Mutations in an antibody Fv directed at an Actinokineospora AMED_5909 family protein

An arginine projecting from a helix, near a tyrosine and a tryptophan, marked the site at which an antibody Fv was modelled on its target, an AMED_5909 family protein from Actinokineospora. All structures and binding outcomes described here were predicted computationally, and none was measured.

Target sequence: MKKVKEPRTLAEAHELLSPLCPGQDRPLAERLAFYRRSVQVYERIAEIDRAHHHEALYWVGRERAKAEEIEGRIRQQREVSGRVDSAG

Starting Fv: VH: QVKLVQSGAEVKKPGASVKVSCKASGYTFTSYAHAWVRQAPGQGLEWIGEINLRKGGANYAQKFQGRATMTADTSTSTVYMELSSLRSEDTAVYYCARSDFKFGPMDVWGQGTTVTVSS VL: DIQMTQSPSSLSASVGDRVTITCQASQDVHGDVNWYQQKPGKAPKLLIYYTNRLASGVPSRFSGSGSGTDYTFTISSLQPEDIATYYCQQYGSLPFTFGGGTKVEIK

In silico complex, binder last:
Amino acid sequence: MKKVKEPRTLAEAHELLSPLCPGQDRPLAERLAFYRRSVQVYERIAEIDRAHHHEALYWVGRERAKAEEIEGRIRQQREVSGRVDSAG
Amino acid sequence: QVKLVQSGAEVKKPGASVKVSCKASGYTFTSYAHAWVRQAPGQGLEWIGEINLRKGGANYAQKFQGRATMTADTSTSTVYMELSSLRSEDTAVYYCARSDFKFGPMDVWGQGTTVTVSS
Amino acid sequence: DIQMTQSPSSLSASVGDRVTITCQASQDVHGDVNWYQQKPGKAPKLLIYYTNRLASGVPSRFSGSGSGTDYTFTISSLQPEDIATYYCQQYGSLPFTFGGGTKVEIK
């Protein structure tokens, strides 16, 4: 079994995270937690896997953008619920 | 108005180099990645690489590693792609595109630059 | 490199027909798929990003779906101005790669 709990290379980070990526139909909170973890993993890889520094930074930015998009969807859902409840 | 304007057509001999420019306007240049994509006559699209000044680097497809060099000049909002050791197979239209790296898509494209490599 | 196998390579359909184009990635791309339209002599134009999100100003007759390795692009009611070549593109892994394209023509 080739599971890597503490990846030290970009390839190992991909091997850890890819099978854990939740589908788009999963709850927003579950998806957000994954992308936040993914950002942390790739941030560390950018620091220690120097041969892949720029590619790791690409992944950091990309996973962060996905987390931010999900945060926005959560806020939008709360605004719709608030509008229905007349809460201000 | 957001736009990308590329330099004019080039005709080159095998073994030469070409440098294509792409001038951005209408947006914060340093907030986006800029990619290069080419298309040989009658063929599909091929990603060459991208440069992201906020992240301090360029990523190239392995096929172009060592032959393609991307640079940028923030004072003129211009990206460049230089391709060396040209071959007839490099005959193509070369596009620059801005990529909202946070979201992945290439949402604004230049008009294309035709590069012809012939003896 | 992830290969994107796009099919069909060409099709002809009548105005008003539903058109479906598929792309299969050689490995899971986690929904990181865009679709572009290219008319002759023009640069590609982004239509769909992140599987199913409509780019700004794109008509709602264009849509996308899929997950994992299998992605679909649909034109619900083909219009004369939709004559073009359509490309899928994955951005789930570097380098980004495109499908081979689908040329759509009107009968």

Residues were numbered sequentially along each chain, not by an antibody scheme, and those without a heavy-chain or light-chain label belong to the target. Each round made one mutation in the incumbent, the best design up to that point.

Round 1 made light-chain T51->D in CDR-L2, where the threonine hydrogen-bonded to Q24. The variant was expected to be a weaker binder, and the starting design was retained. No reliable placement emerged, but a carboxylate may have been a poor substitute for a neutral hydroxyl that could both donate and accept hydrogen bonds.

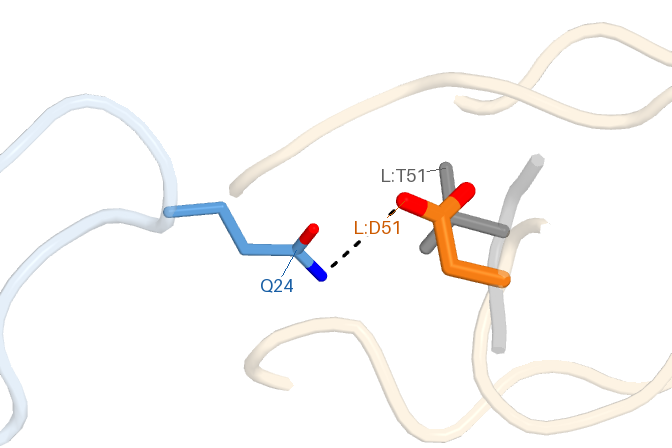
Light-chain T51->D beside Q24, with the old side chain gray, the new one orange and the target blue. Throughout, dashed lines are the polar contacts of just the one model drawn; only those that persist from model to model count as bonds in the text.

Round 2 introduced heavy-chain K55->Y in CDR-H2. The lysine lay against L57, close to the like charge of R64. This design was expected to be a stronger binder and became the incumbent. The tyrosine covered both L57 and G61, so the gain plausibly came from relieving repulsion and laying a flat ring on the helix.

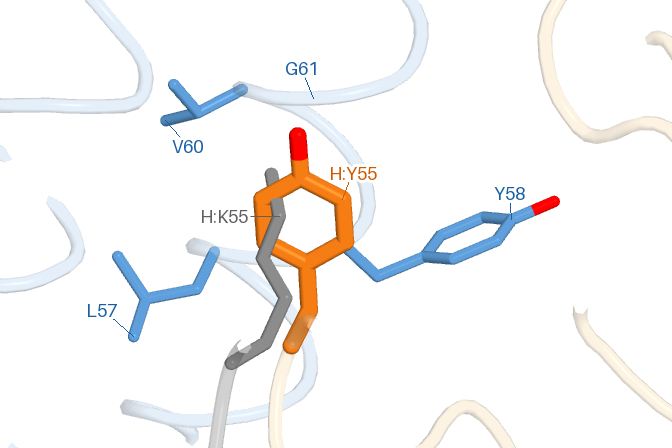
Heavy-chain K55->Y with target L57, Y58, V60 and G61.

In round 3, light-chain N52->L replaced a CDR-L2 asparagine that had no consistent partner on the target. Predicted binding was essentially unchanged, and the mutation was not kept. The leucine found no partner either, which probably explained the indifference.

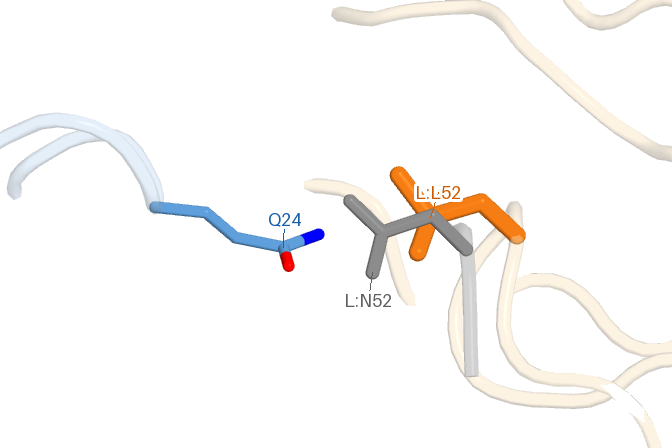
Light-chain N52->L with target Q24.

Round 4 tested light-chain Y50->L in CDR-L2, whose tyrosine rested on Q24 and hydrogen-bonded to R31. The result was expected to be a weaker binder than the incumbent. Leucine only grazed Q24 and offered R31 no hydrogen bond, and either loss could have mattered.

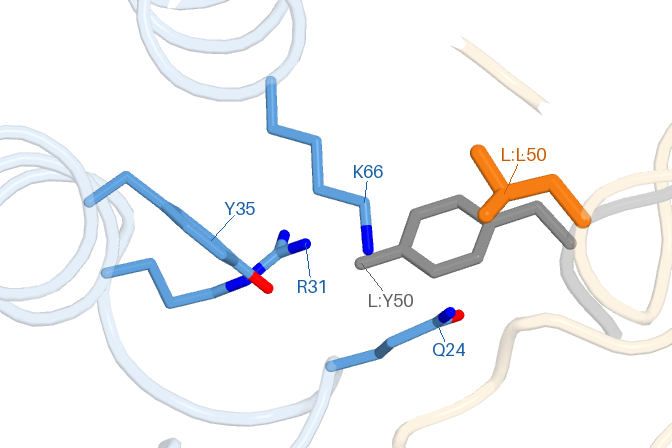
Light-chain Y50->L among target Q24, R31, Y35 and K66.

Heavy-chain F103->L, in round 5, altered a CDR-H3 ring that lay against K66 and E69. The variant was expected to bind about as well as the incumbent, which stayed. Leucine made no lasting contact, suggesting that the ring's packing contributed little.

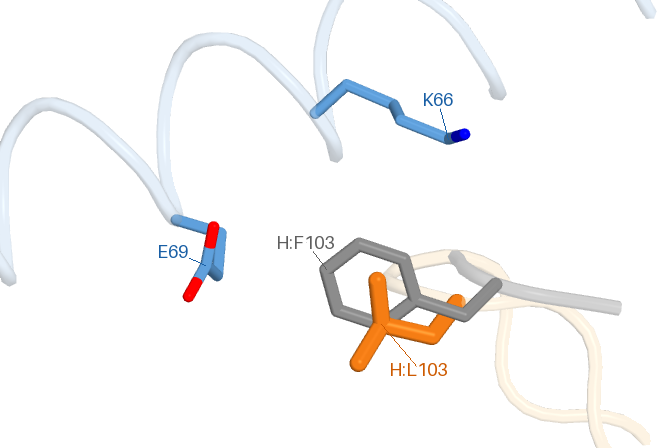
Heavy-chain F103->L with target K66 and E69.

Round 6 made light-chain H30->Y in CDR-L1. The histidine nestled against S18 and C21 and hydrogen-bonded to both the side chain and backbone of S18. With tyrosine, the Fv was expected to be a much weaker binder. It could not be positioned with confidence, perhaps because the larger ring could not reproduce the imidazole's hydrogen-bond geometry.

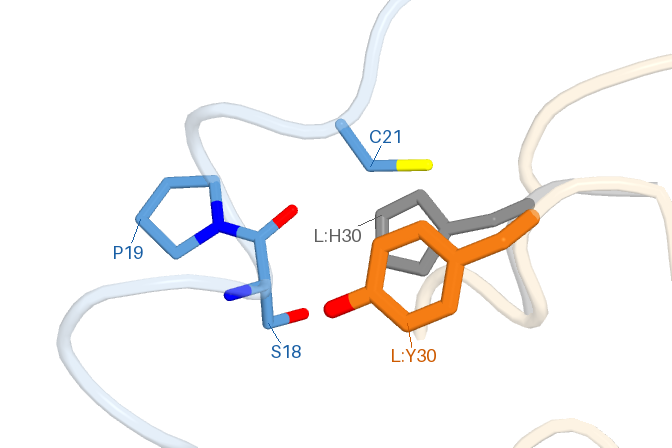
Light-chain H30->Y, with the variant laid onto the earlier design's pose, beside target S18, P19 and C21.

Round 7 tried heavy-chain Y55->R, replacing the ring that covered L57 and G61. A much weaker binder was expected, so the tyrosine stayed. The variant's placement was uncertain, but arginine restored a positive charge where lysine had sat near R64, making repulsion a reasonable inference.

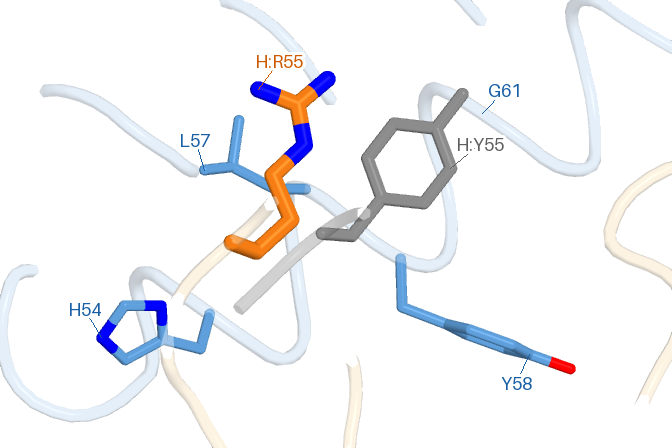
Heavy-chain Y55->R with target H54, L57, Y58 and G61.

In round 8, light-chain Y91->S changed a CDR-L3 residue that leaned on R62 and hydrogen-bonded to it through the backbone. The serine design was expected to be a stronger binder and was carried forward. That backbone bond survived, while heavy-chain K102 gained its own backbone bond to R62 and heavy-chain Y55 gained one to the backbone of Y58. Removing the ring may have let the loops settle more closely around the helix.

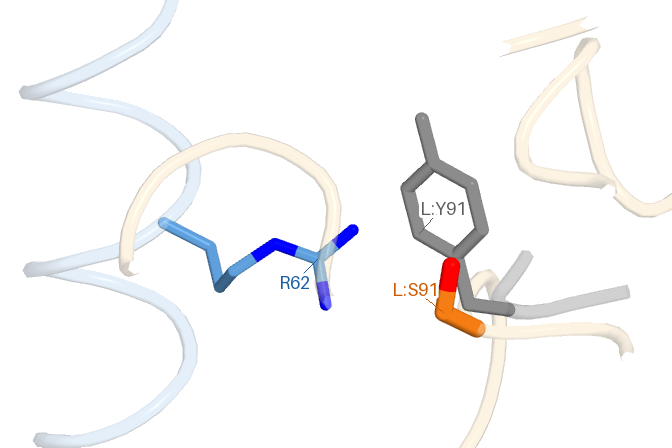
Light-chain Y91->S beside target R62.

Round 9 introduced light-chain L94->E in CDR-L3, where leucine sat against E55, Y58 and W59. This variant was expected to be a much weaker binder than the incumbent. No dependable arrangement was obtained, though a carboxylate would probably be costly to bury against aromatic rings and would be repelled by E55.

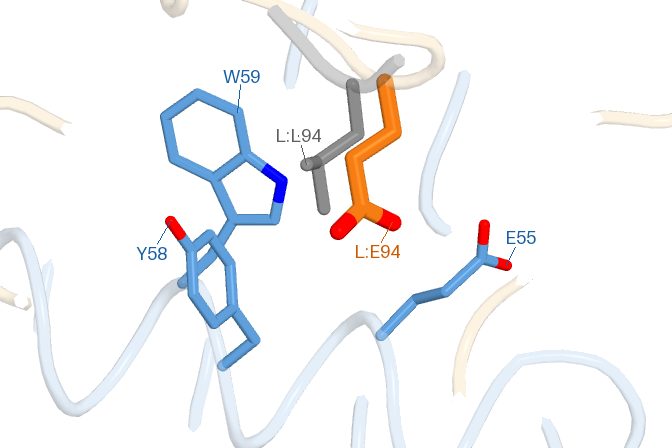
Light-chain L94->E with target E55, Y58 and W59.

Light-chain R53->F followed in round 10. This CDR-L2 arginine formed a salt bridge with E69 despite the nearby positive charge of R73. The mutant was expected to be a much weaker binder. Phenylalanine lay against R73, but the bridge was gone, as were the hydrogen bonds from light-chain Y50 to R31, light-chain T51 to Q24 and heavy-chain Y55 to Y58. The bridge may therefore have helped to position the whole loop.

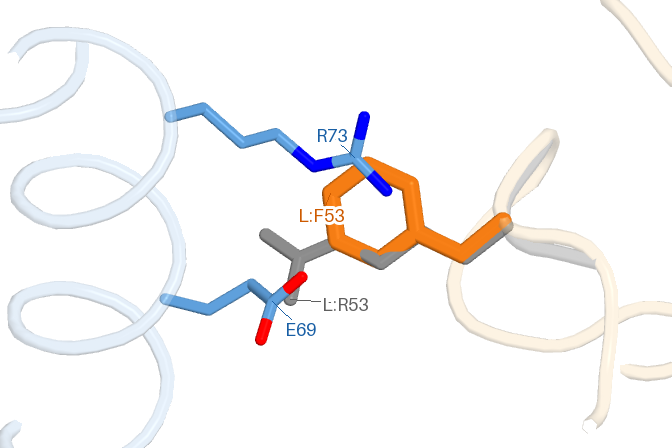
Light-chain R53->F, with the old binder laid onto the new pose, beside target E69 and R73.

Round 11 made light-chain Y50->F, removing only the hydroxyl from the residue that contacted Q24 and R31. The expectation was a weaker binder. The ring still rested on Q24 but no longer bonded to R31, which pointed to that hydrogen bond as a useful part of the tyrosine's contribution.

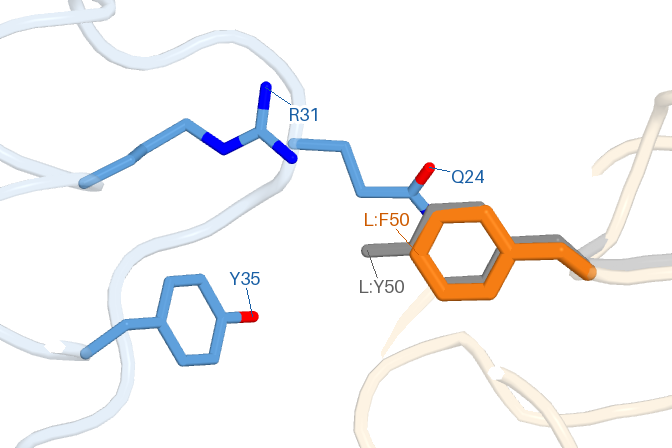
Light-chain Y50->F with target Q24, R31 and Y35.

In round 12, light-chain F96->E replaced a CDR-L3 ring in marginal contact with Y58 and R62. The variant was expected to be a weaker binder and was set aside. Glutamate merely brushed Y58. Such slight contacts explained little, although a charge may have been unwelcome beside this aromatic surface.

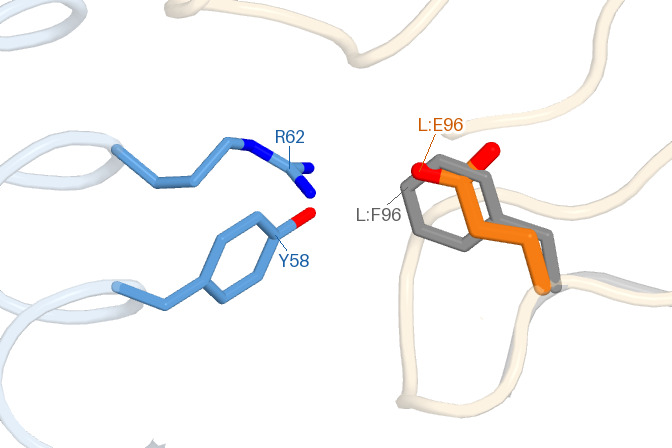
Light-chain F96->E with target Y58 and R62.

Round 13 tested light-chain R53->Y at the arginine that paired with E69 near R73. This Fv was expected to be a much weaker binder. Tyrosine scarcely reached either residue, and heavy-chain Y55 lost its backbone bond to Y58, although heavy-chain F101 gained contact with G61. A polar ring apparently replaced the charge pair no better than a nonpolar one had.

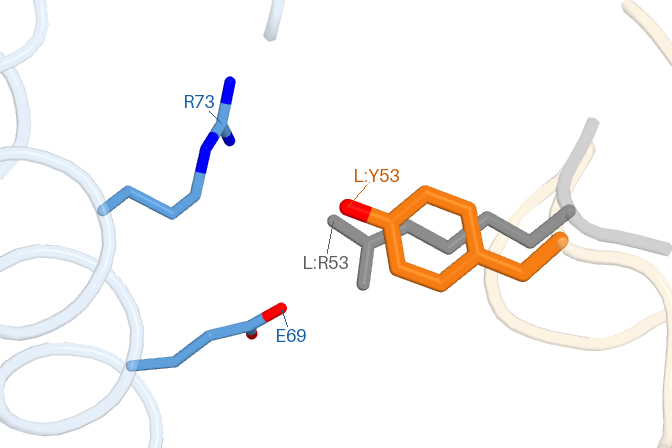
Light-chain R53->Y beside target E69 and R73.

Round 14 reversed a CDR-H3 charge with heavy-chain K102->E. The lysine lay along A65 and E69, with its backbone bonded to R62. The glutamate design was expected to be a weaker binder. It preserved those contacts but put a negative charge near E69, and heavy-chain F103 lost contact with that residue. Repulsion was the likely cause.

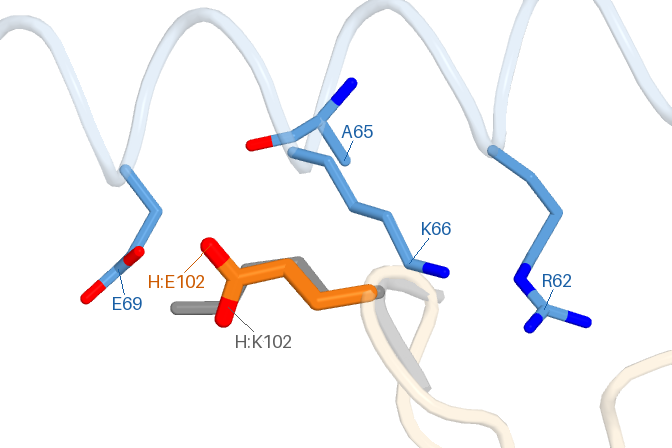
Heavy-chain K102->E among target R62, A65, K66 and E69.

Heavy-chain G104->H, in round 15, added a side chain to a CDR-H3 glycine that just reached R62. A much weaker binder was expected. Histidine made no stable target contact, and hydrogen bonds were lost from heavy-chain K102 to R62, heavy-chain Y55 to Y58 and light-chain Y50 to R31. The loop may have needed glycine's small size or backbone freedom.

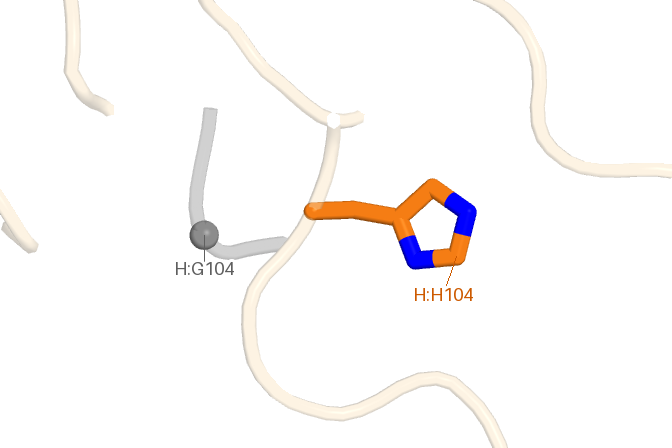
Heavy-chain G104->H, with no target residue near enough to be drawn.

Round 16 placed a branched aliphatic side chain at the tyrosine contacting Q24 and R31, through light-chain Y50->I. The variant was expected to be a weaker binder. Isoleucine hardly met Q24, which now hydrogen-bonded to light-chain R53 instead of light-chain T51. Heavy-chain Y55 also lost its bond to Y58, and heavy-chain F103 its contact with E69. Like leucine and phenylalanine, isoleucine could not bond to R31, probably their shared defect.

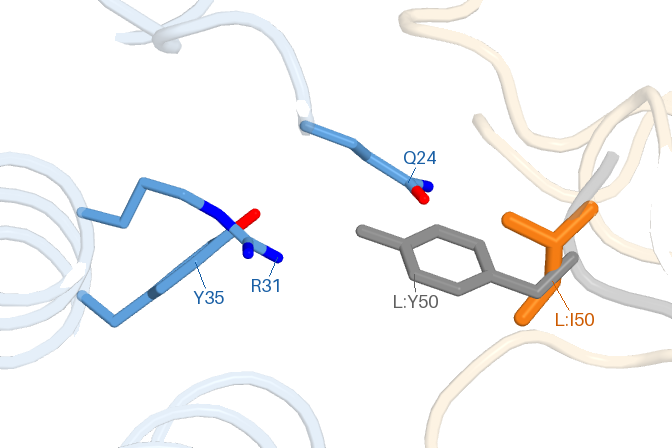
Light-chain Y50->I with target Q24, R31 and Y35.

In round 17, light-chain L94->F enlarged the side chain lying against E55, Y58 and W59. Expected to be a stronger binder, this design became the incumbent. Phenylalanine kept the same partners, presumably fitting the aromatic patch more fully. Heavy-chain Y55 also shifted, trading its bond to Y58 and contact with G61 for a backbone hydrogen bond to H54 and packing against L57 and Y58, so part of the benefit may have been indirect.

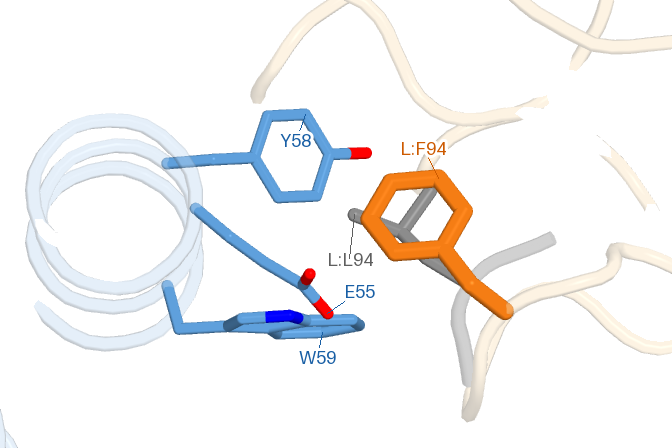
Light-chain L94->F with target E55, Y58 and W59.

Round 18 made light-chain F96->W, at a ring that by then rested on Y58 and W59. The tryptophan variant was expected to be a weaker binder and was not adopted. It touched the same residues, so the contacts did not explain the result, though the indole may have been too bulky.

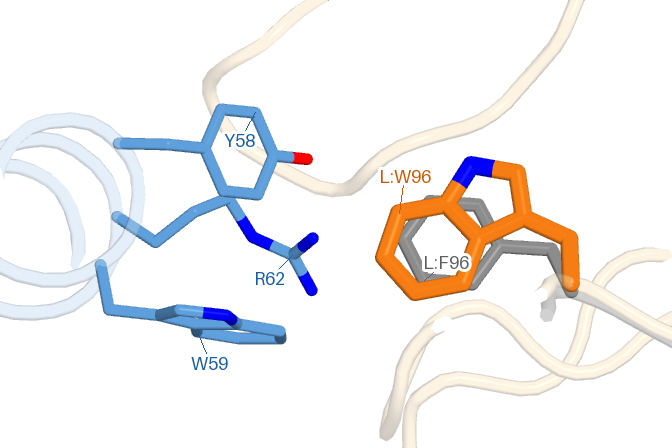
Light-chain F96->W with target Y58, W59 and R62.

The best design overall came from round 17 and combined heavy-chain K55->Y, light-chain Y91->S and light-chain L94->F. It was expected to be a much stronger binder than the starting Fv, and its interface was predicted with confidence.

Final Fv: VH: QVKLVQSGAEVKKPGASVKVSCKASGYTFTSYAHAWVRQAPGQGLEWIGEINLRYGGANYAQKFQGRATMTADTSTSTVYMELSSLRSEDTAVYYCARSDFKFGPMDVWGQGTTVTVSS VL: DIQMTQSPSSLSASVGDRVTITCQASQDVHGDVNWYQQKPGKAPKLLIYYTNRLASGVPSRFSGSGSGTDYTFTISSLQPEDIATYYCQQSGSFPFTFGGGTKVEIK

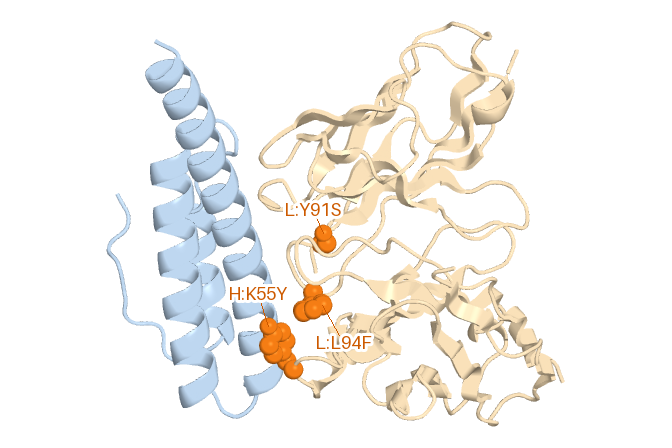
The whole final complex, with the target pale blue, the binder pale orange and side chains that differ from the start as orange spheres.

Taken together, the predictions favored a binder that surrounded R62 with polar groups and covered the neighboring helix surface with aromatic rings. In the final model, R62 hydrogen-bonded to the backbones of heavy-chain K102, heavy-chain F103 and light-chain S91, while light-chain D32, never varied, formed salt bridges with R62 and K66. Small residues were preferred nearby, namely serine at light-chain 91 and glycine at heavy-chain 104. The surface around L57, Y58 and W59 was best served by tyrosine at heavy-chain 55 and phenylalanine at light-chain 94 and 96.

Elsewhere, the predictions favored specific polar partners: light-chain H30 for S18, the hydroxyl of light-chain Y50 for R31, light-chain T51 for Q24 and light-chain R53 for E69. Light-chain 52 and heavy-chain 103 tolerated leucine without benefit. The predictions argued against positive charge at heavy-chain 55, acidic residues facing the aromatic patch or E69, rings in place of the arginine paired with E69, and added bulk at light-chain 30, light-chain 96 or heavy-chain 104.